Binder design against an Enterococcus DUF5082 domain-containing protein

Target sequence: MSEEKKKDSLDEMIMLNRELQTVTDELDKNKKQIEKLEEADDITQQIYKENTDILDELAYYWKGDKANRFLYTAYEENEYDHKRAMNALDKAQYELEQEQKSLVKKEENLVDKQIKLRQESS

Starting binder: MKELFKRSRKLVRKAVKGPKEDPEGFIEEFEEILQEFNDVLIELIEERAPFSAIFIITQFIKRVSLVIRAAEVVKEEQEEEEEEE

Predicted structure:
Amino acid sequence: MSEEKKKDSLDEMIMLNRELQTVTDELDKNKKQIEKLEEADDITQQIYKENTDILDELAYYWKGDKANRFLYTAYEENEYDHKRAMNALDKAQYELEQEQKSLVKKEENLVDKQIKLRQESS
Amino acid sequence: MKELFKRSRKLVRKAVKGPKEDPEGFIEEFEEILQEFNDVLIELIEERAPFSAIFIITQFIKRVSLVIRAAEVVKEEQEEEEEEE
């Protein structure tokens, strides 16, 4: 193997190692983002349960035409916002899972390239 | 962010009993808390914080706004009753 070919092979391996490290770092970030999103799901469910509890307490203590009109709108708004919130979390989860699948595939391709390059060099 | 979560839970208890006794004082307290949540939201956006952090703050802002709107309606109701006398 010529000195020029050995240098080219070494340069390619260095590039593959850097790319692989970048993908590994991105997978770690993605995992942490998924964990934070799971926590946000729990917190969001708690928020909307507490919102309903607040509206129920207001309905018990606050009577009259103004109270009835406010509470009717507030219950509807709270339910609508709850559904929108869960849909947004579901969409964010799906996007992170698709990113994870893409990064895993990219990692596998880089590892395969490393294996082939080492076999050619030996 | 944990501090704001704890304060939000305290707001639940105050929301049940506060507006009828002193709606103006209640509104002032919650508007201060709303401003603090808004300041946190702006900071998170400028720092390009994760979606989850920004999302949660927006849900708390909606809750505080709901409580303030209730107190404002109670205040209007009391003022109308005073004017009829």

Every structure and effect reported here comes from a computer model's assessment of the interface, and none is measured.

1. The first variant changes the starting binder by R63->P. R63, in helix 3, lies against target I47, N51 and I54, hydrogen-bonds to N51 and the I47 backbone, and forms a salt bridge with E50. Predicted binding is reduced, so the starting design remains the parent. P63 still touches target I47 and N51 but makes none of the polar bonds, and proline probably also strains the helix.

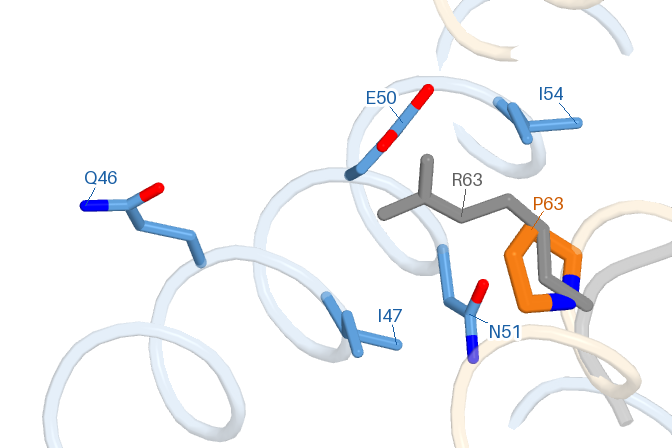
R63->P beside target I47, E50, N51 and I54, with the old side chain gray, the new one orange and target residues blue. In every panel, a dashed line is a polar contact in that particular model; only those that persist from model to model count as bonds in the text.

2. Binder helix 3 takes F60->W, K62->E and R69->E. F60 rests on target I47, K62 sits near the like-charged target R84, and R69 touches target F70 and pairs with target E77. This variant is a far poorer predicted binder and is dropped. The model cannot place it reliably, so there are no contacts to show which change is responsible.

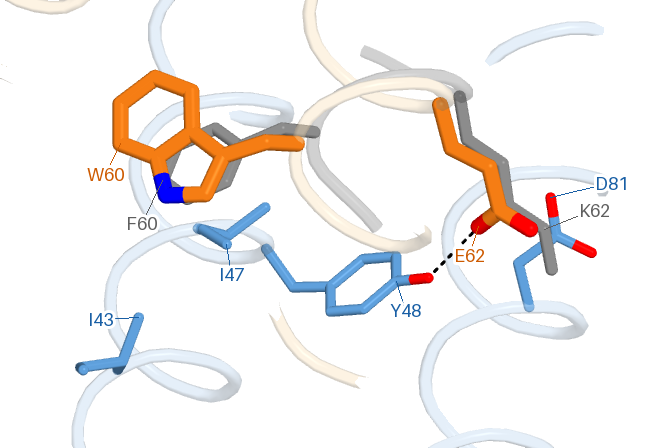
K62->E and F60->W with target I43, I47, Y48 and D81.

3. V16->N replaces a valine in binder helix 1 that sits against target E57 and Y61. Predicted binding is greatly reduced, and the parent stays. No dependable bound arrangement emerges. A likely reason is that the surface of target Y61 favors a nonpolar neighbor, whereas an amide is costly to bury without hydrogen-bond partners.

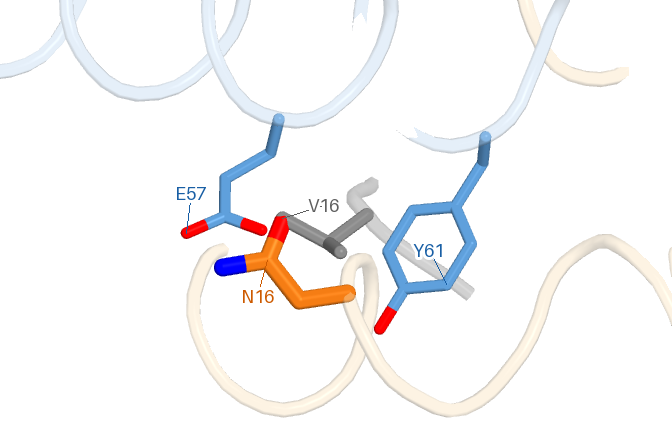
V16->N with target E57 and Y61.

4. Farther along helix 1, K20->R alters a lysine that hydrogen-bonds to the backbone of target Y61 and leans on target W62. Predicted binding is essentially unchanged, and K20 is retained. The arginine only grazes Y61, which suggests that the lysine's contacts contribute little.

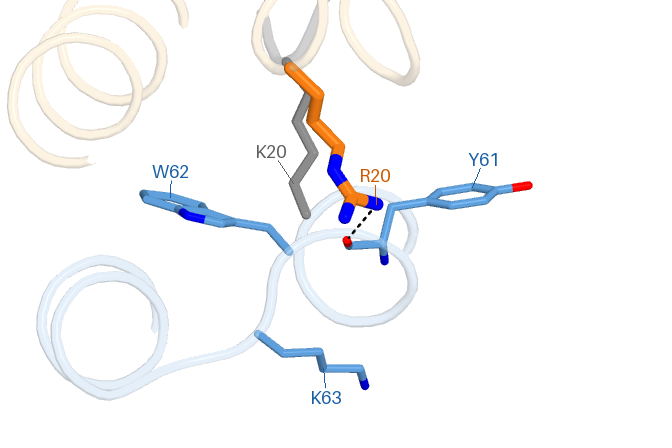
K20->R near target Y61, W62 and K63.

5. This variant combines A15->V in helix 1 with A53->E and I56->V in helix 3. Binder A15 brushes target L58, A53 has no steady partner, and I56 sits on target A40 and I43. It is a better predicted binder and becomes the parent. E53 forms a salt bridge with target K36, V56 keeps the isoleucine's partners, and V15 just reaches target I54. The new charge pair is a plausible source of the gain, though no change is tested alone.

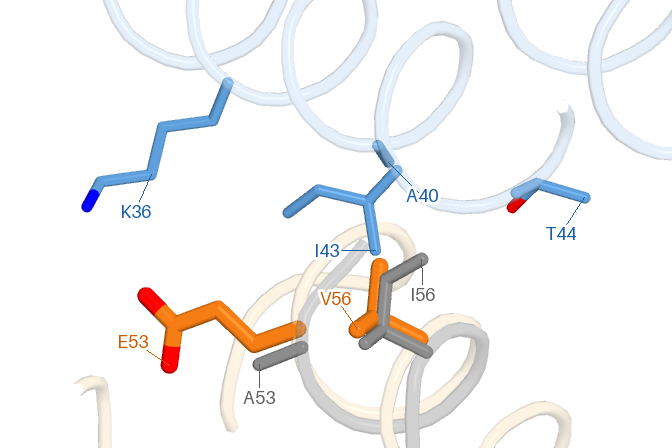
I56->V and A53->E with target K36, A40, I43 and T44.

6. E53->Q and F55->Y alter the binder's partner for target K36 and the ring lying on target A85, A88 and L89. Predicted binding falls sharply, and neither change is kept. Q53 loses the salt bridge, while Y55 retains the ring's neighbors. The missing charge, a hydroxyl in a nonpolar patch, or both could account for the drop.

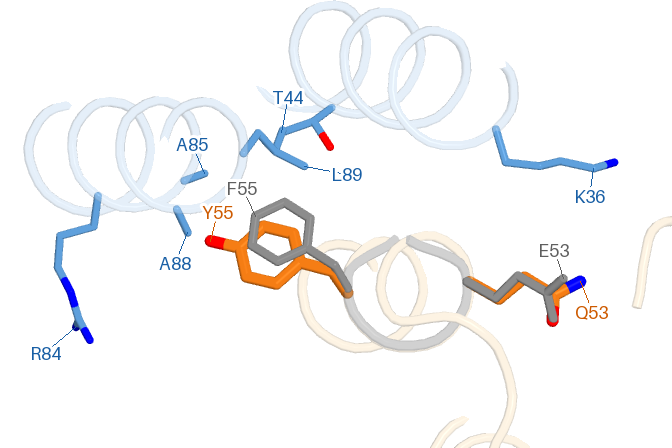
F55->Y and E53->Q with target K36, A85, A88 and L89.

7. Next come Q59->R and E81->K in binder helix 3. Q59 touches and hydrogen-bonds to target Y48, while E81 has no lasting target contact. The result is a much poorer predicted binder, so the parent stands. R59 keeps the bond to Y48, touches target I47 and adds a salt bridge with target D81; K81 stays free. These gains do not explain the result, although binder V73 loses target K66 and F70, hinting at a shifted fit.

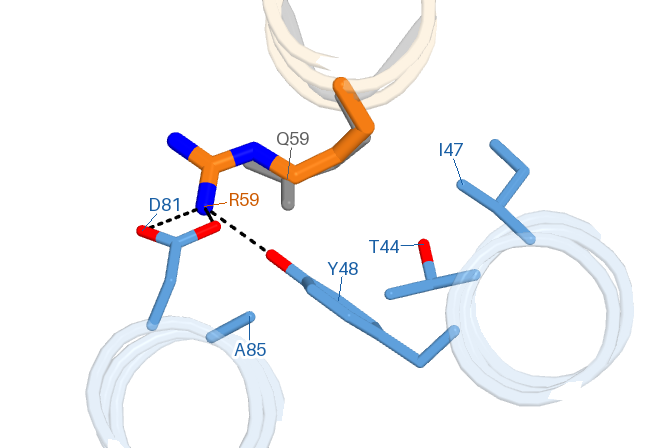
Q59->R among target I47, Y48 and D81.

8. The binder receives F51->Y, Q59->P and E81->D. F51 nestles against target L37 and A92, Q59 bonds to target Y48, and E81 is unengaged. Predicted binding is reduced, and the variant is set aside. Neither Y51 nor the binder's new D81 holds a target contact. P59 touches target I47 and Y48 and makes a backbone hydrogen bond to target N51, but the bond to Y48 is gone, as is the binder's E53 salt bridge. Lost packing at 51 and a helical proline may both contribute.

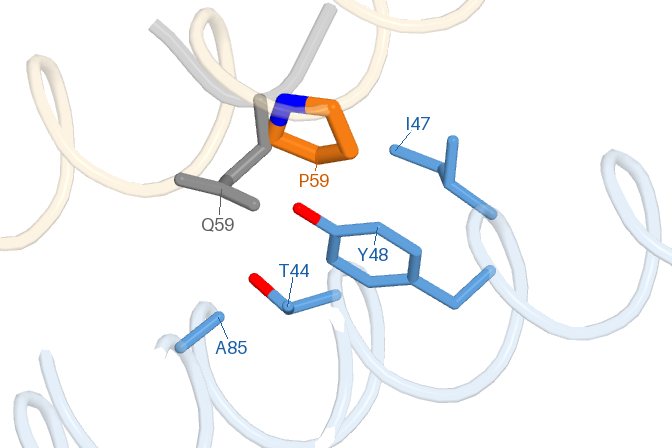
Q59->P with target T44, I47, Y48 and A85.

9. P19->I replaces a proline in binder helix 1 that has no stable contact with the target. Predicted binding is improved, making this the new parent. I19 only skims target L58, but binder V16 now also settles against that leucine. Removing the proline may let the helix present its nonpolar face better.

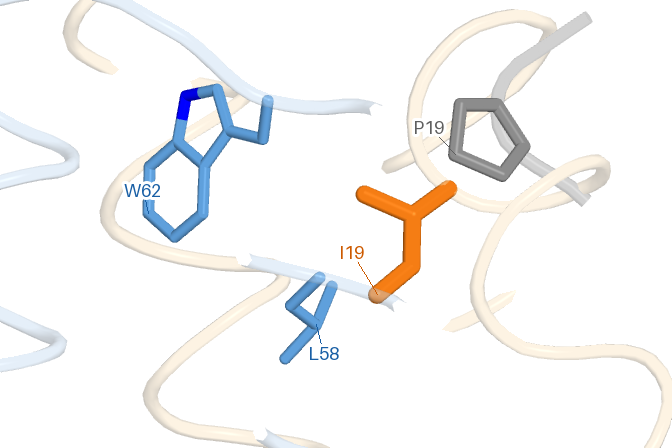
P19->I near target L58 and W62.

10. R63->Q and V74->A both shorten side chains in binder helix 3. R63 spans target I47, E50, N51 and I54, with a salt bridge to E50, and V74 rests on target W62. The variant is a better predicted binder, and both changes carry forward. Q63 touches I47 and hydrogen-bonds to E50 and N51, while A74 still meets W62. A neutral amide appears sufficient at 63, but either change could supply the gain.

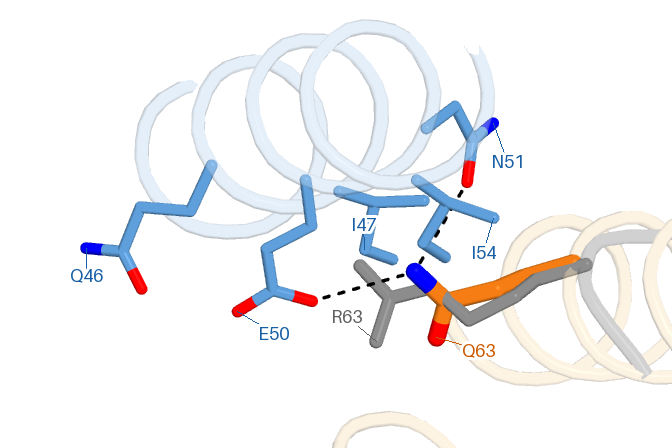
R63->Q with target I47, E50, N51 and I54.

11. In binder helix 1, R9->K changes an arginine that forms a salt bridge with target E50. There is no clear effect on predicted binding, and R9 stays. K9 scarcely reaches E50, so this bridge seems dispensable.

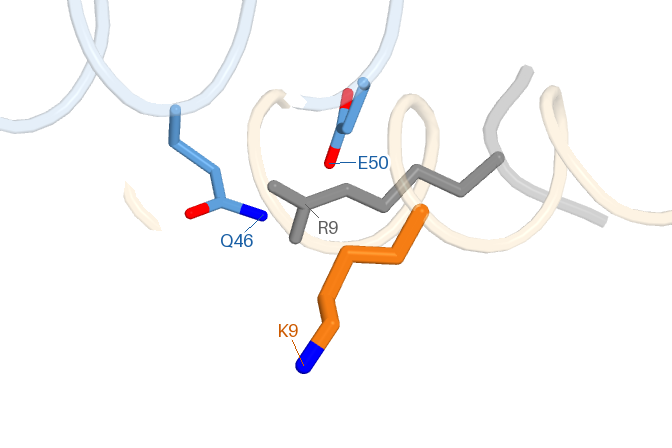
R9->K near target Q46 and E50.

12. E32->V in binder helix 2 accompanies K62->M in helix 3. E32 has no regular target partner, and K62 lightly touches target Y48 and D81. Predicted binding is about the same, and the parent is kept. V32 remains out of contact, and M62 lies against D81, an acidic residue that probably offers methionine little.

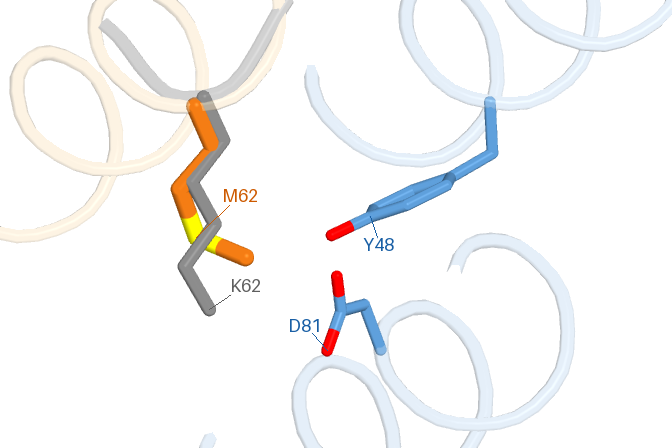
K62->M with target Y48 and D81.

13. K10->A and I54->L change binder residues in helices 1 and 3, neither in steady contact with the target. Predicted binding is effectively unchanged, and neither is adopted. The replacements also stay off the interface, which probably explains the tolerance.

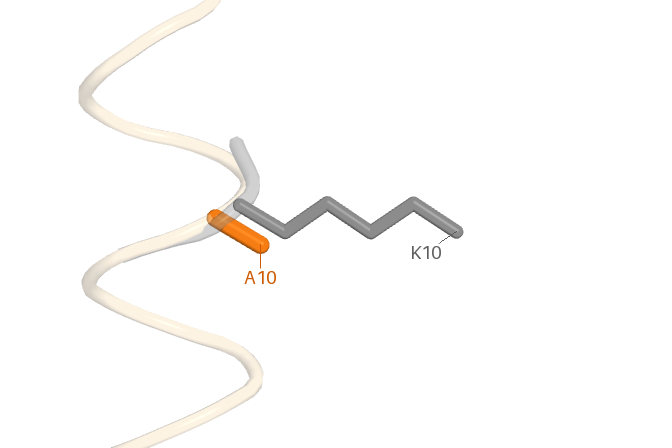
K10->A, with no target residue close enough to draw.

14. Q35->E adds a negative charge to binder helix 2, where the glutamine has no persistent target contact. As a predicted binder the variant is level with the parent, which stays. E35 finds no partner either, so its charge apparently matters little.

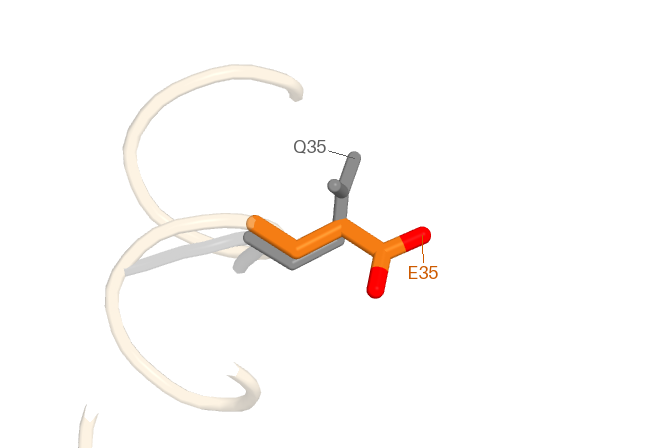
Q35->E, with no target residue within drawing range.

15. This variant carries V15->A, Q63->E and L66->I. Binder V15 touches target L58, Q63 touches target I47 and bonds to E50 and N51, and L66 meets target N51 and L55. Predicted binding holds roughly steady, and the changes are not kept. A15 loses contact, E63 touches target I54 but sits near the like-charged E50, and I66 keeps only N51. New contacts from binder K17, K20 and A70 to target Y61, W62 and L58, respectively, may offset the losses.

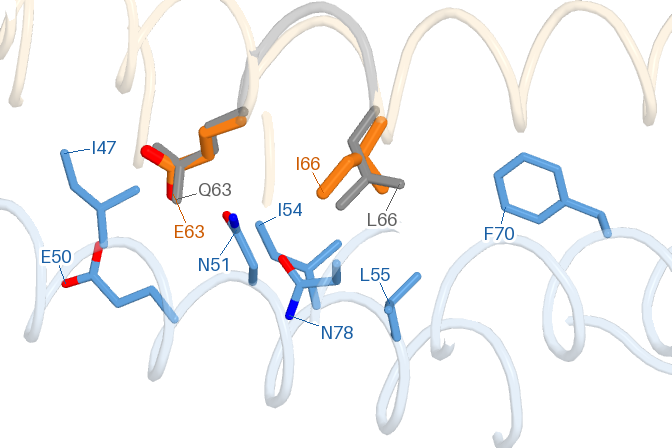
Q63->E and L66->I with target E50, N51, I54 and L55.

16. Binder helix 3 takes F60->T, R69->N and E80->D. F60 covers target I43 and I47, while R69 and E80 form salt bridges with target E77 and K66, respectively. Predicted binding is about unchanged, leaving the parent in place. T60 merely brushes I47, N69 grazes target F70, and D80 preserves the bridge to K66. Neither the ring at 60 nor the charge at 69 appears essential here.

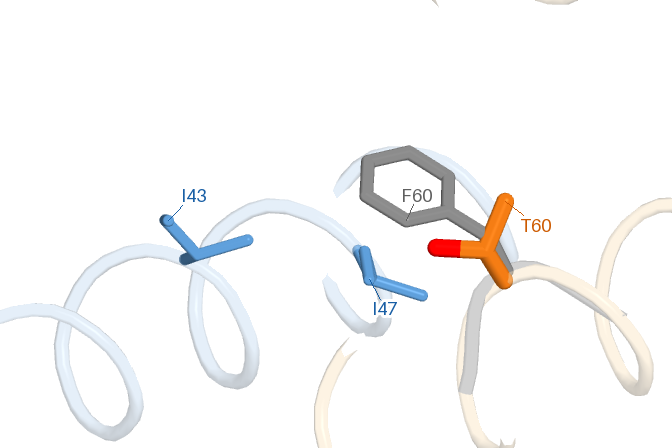
F60->T with target I43 and I47.

17. V56->W and E80->V replace the binder valine on target A40 and I43 and the glutamate paired with target K66. The variant is a poorer predicted binder and is discarded. W56 keeps the same neighbors. V80 loses the salt bridge, although binder E76 takes it up, and binder E77 loses its hydrogen bond to target W62. Crowding by tryptophan or the rearranged polar contacts could be responsible.

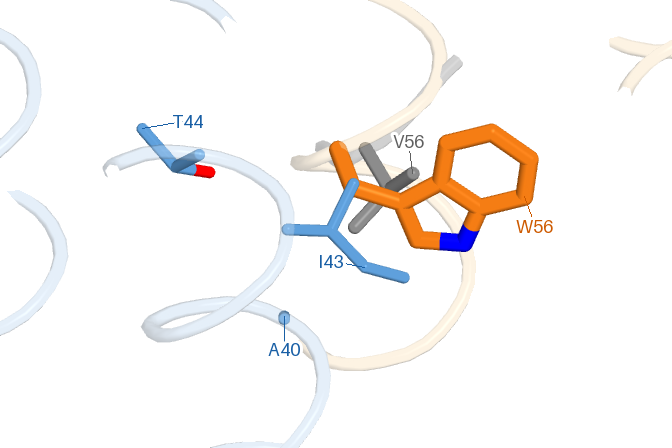
V56->W with target A40, I43 and T44.

18. The binder changes are E53->Q, L66->E and E77->Y. E53 pairs with target K36, L66 lies on target N51 and L55, and binder E77 bonds to target W62 and touches target K66. Predicted binding is greatly reduced, and the parent remains. The model finds no trustworthy placement, so the new contacts are unknown. Burying a charge beside target L55 may be costly, and both variants containing Q53 fare badly, though neither isolates it.

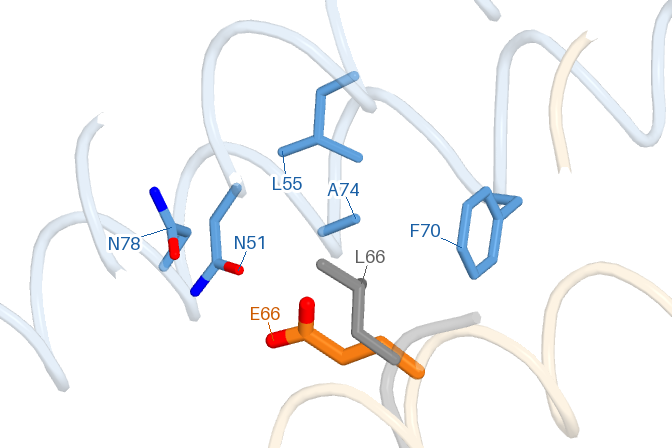
L66->E, with the variant laid onto the parent's pose, near target N51, L55 and F70.

19. F26->S removes a ring in binder helix 2 that has no sustained target contact. Predicted binding is much the same, and F26 is retained. S26 also stays off the target, and the contacts gained and lost elsewhere may cancel.

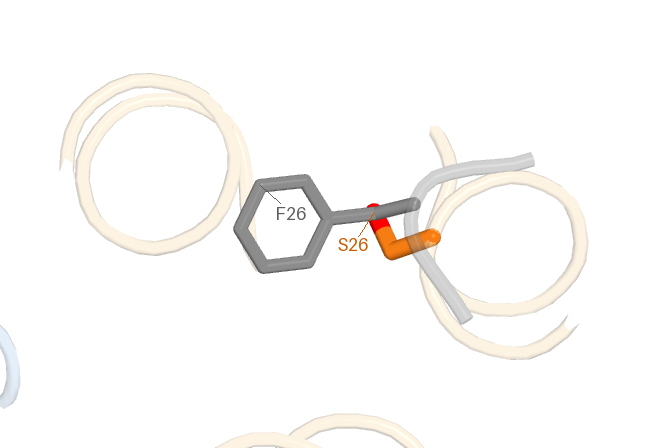
F26->S, with no target residue near enough to show.

The best design is variant 10, a far better predicted binder than the start. It carries A15->V, P19->I, A53->E, I56->V, R63->Q and V74->A.

Final binder: MKELFKRSRKLVRKVVKGIKEDPEGFIEEFEEILQEFNDVLIELIEERAPFSEIFVITQFIKQVSLVIRAAEVAKEEQEEEEEEE

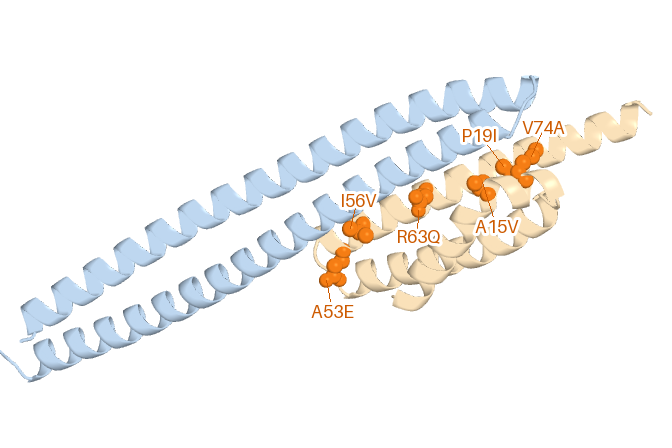
The final complex, with the target pale blue, the binder pale orange and side chains that differ from the start as orange spheres.

The predictions favor a binder that lays nonpolar faces of helices 1 and 3 along this target, supported by a few polar bonds. The clearest evidence comes from single changes in helix 1: valine is preferred to asparagine at 16 and isoleucine to proline at 19, in the stretch facing target L58, Y61 and W62.

In helix 3, the evidence comes mostly from combined changes. The favored pattern has phenylalanines at 51 and 55 on the patch formed by target L37, A85, A88, L89 and A92, a compact nonpolar residue at 56, and an aliphatic one at 66. Glutamine at 59 bonds to target Y48, and glutamine at 63 to target E50 and N51, although 63 allows some variety. Acidic residues at binder 53, 77 and 80 meet target K36, W62 and K66, respectively.

Binder positions 9, 20, 60, 62 and 69 accept some substitutions, as do the tested sites in helix 2. The predictions argue against asparagine at 16 and proline at 63. With less certainty, they also disfavor proline or arginine at 59, tyrosine at 51 or 55, tryptophan at 56, a negative charge at 66 and loss of the charge at 53.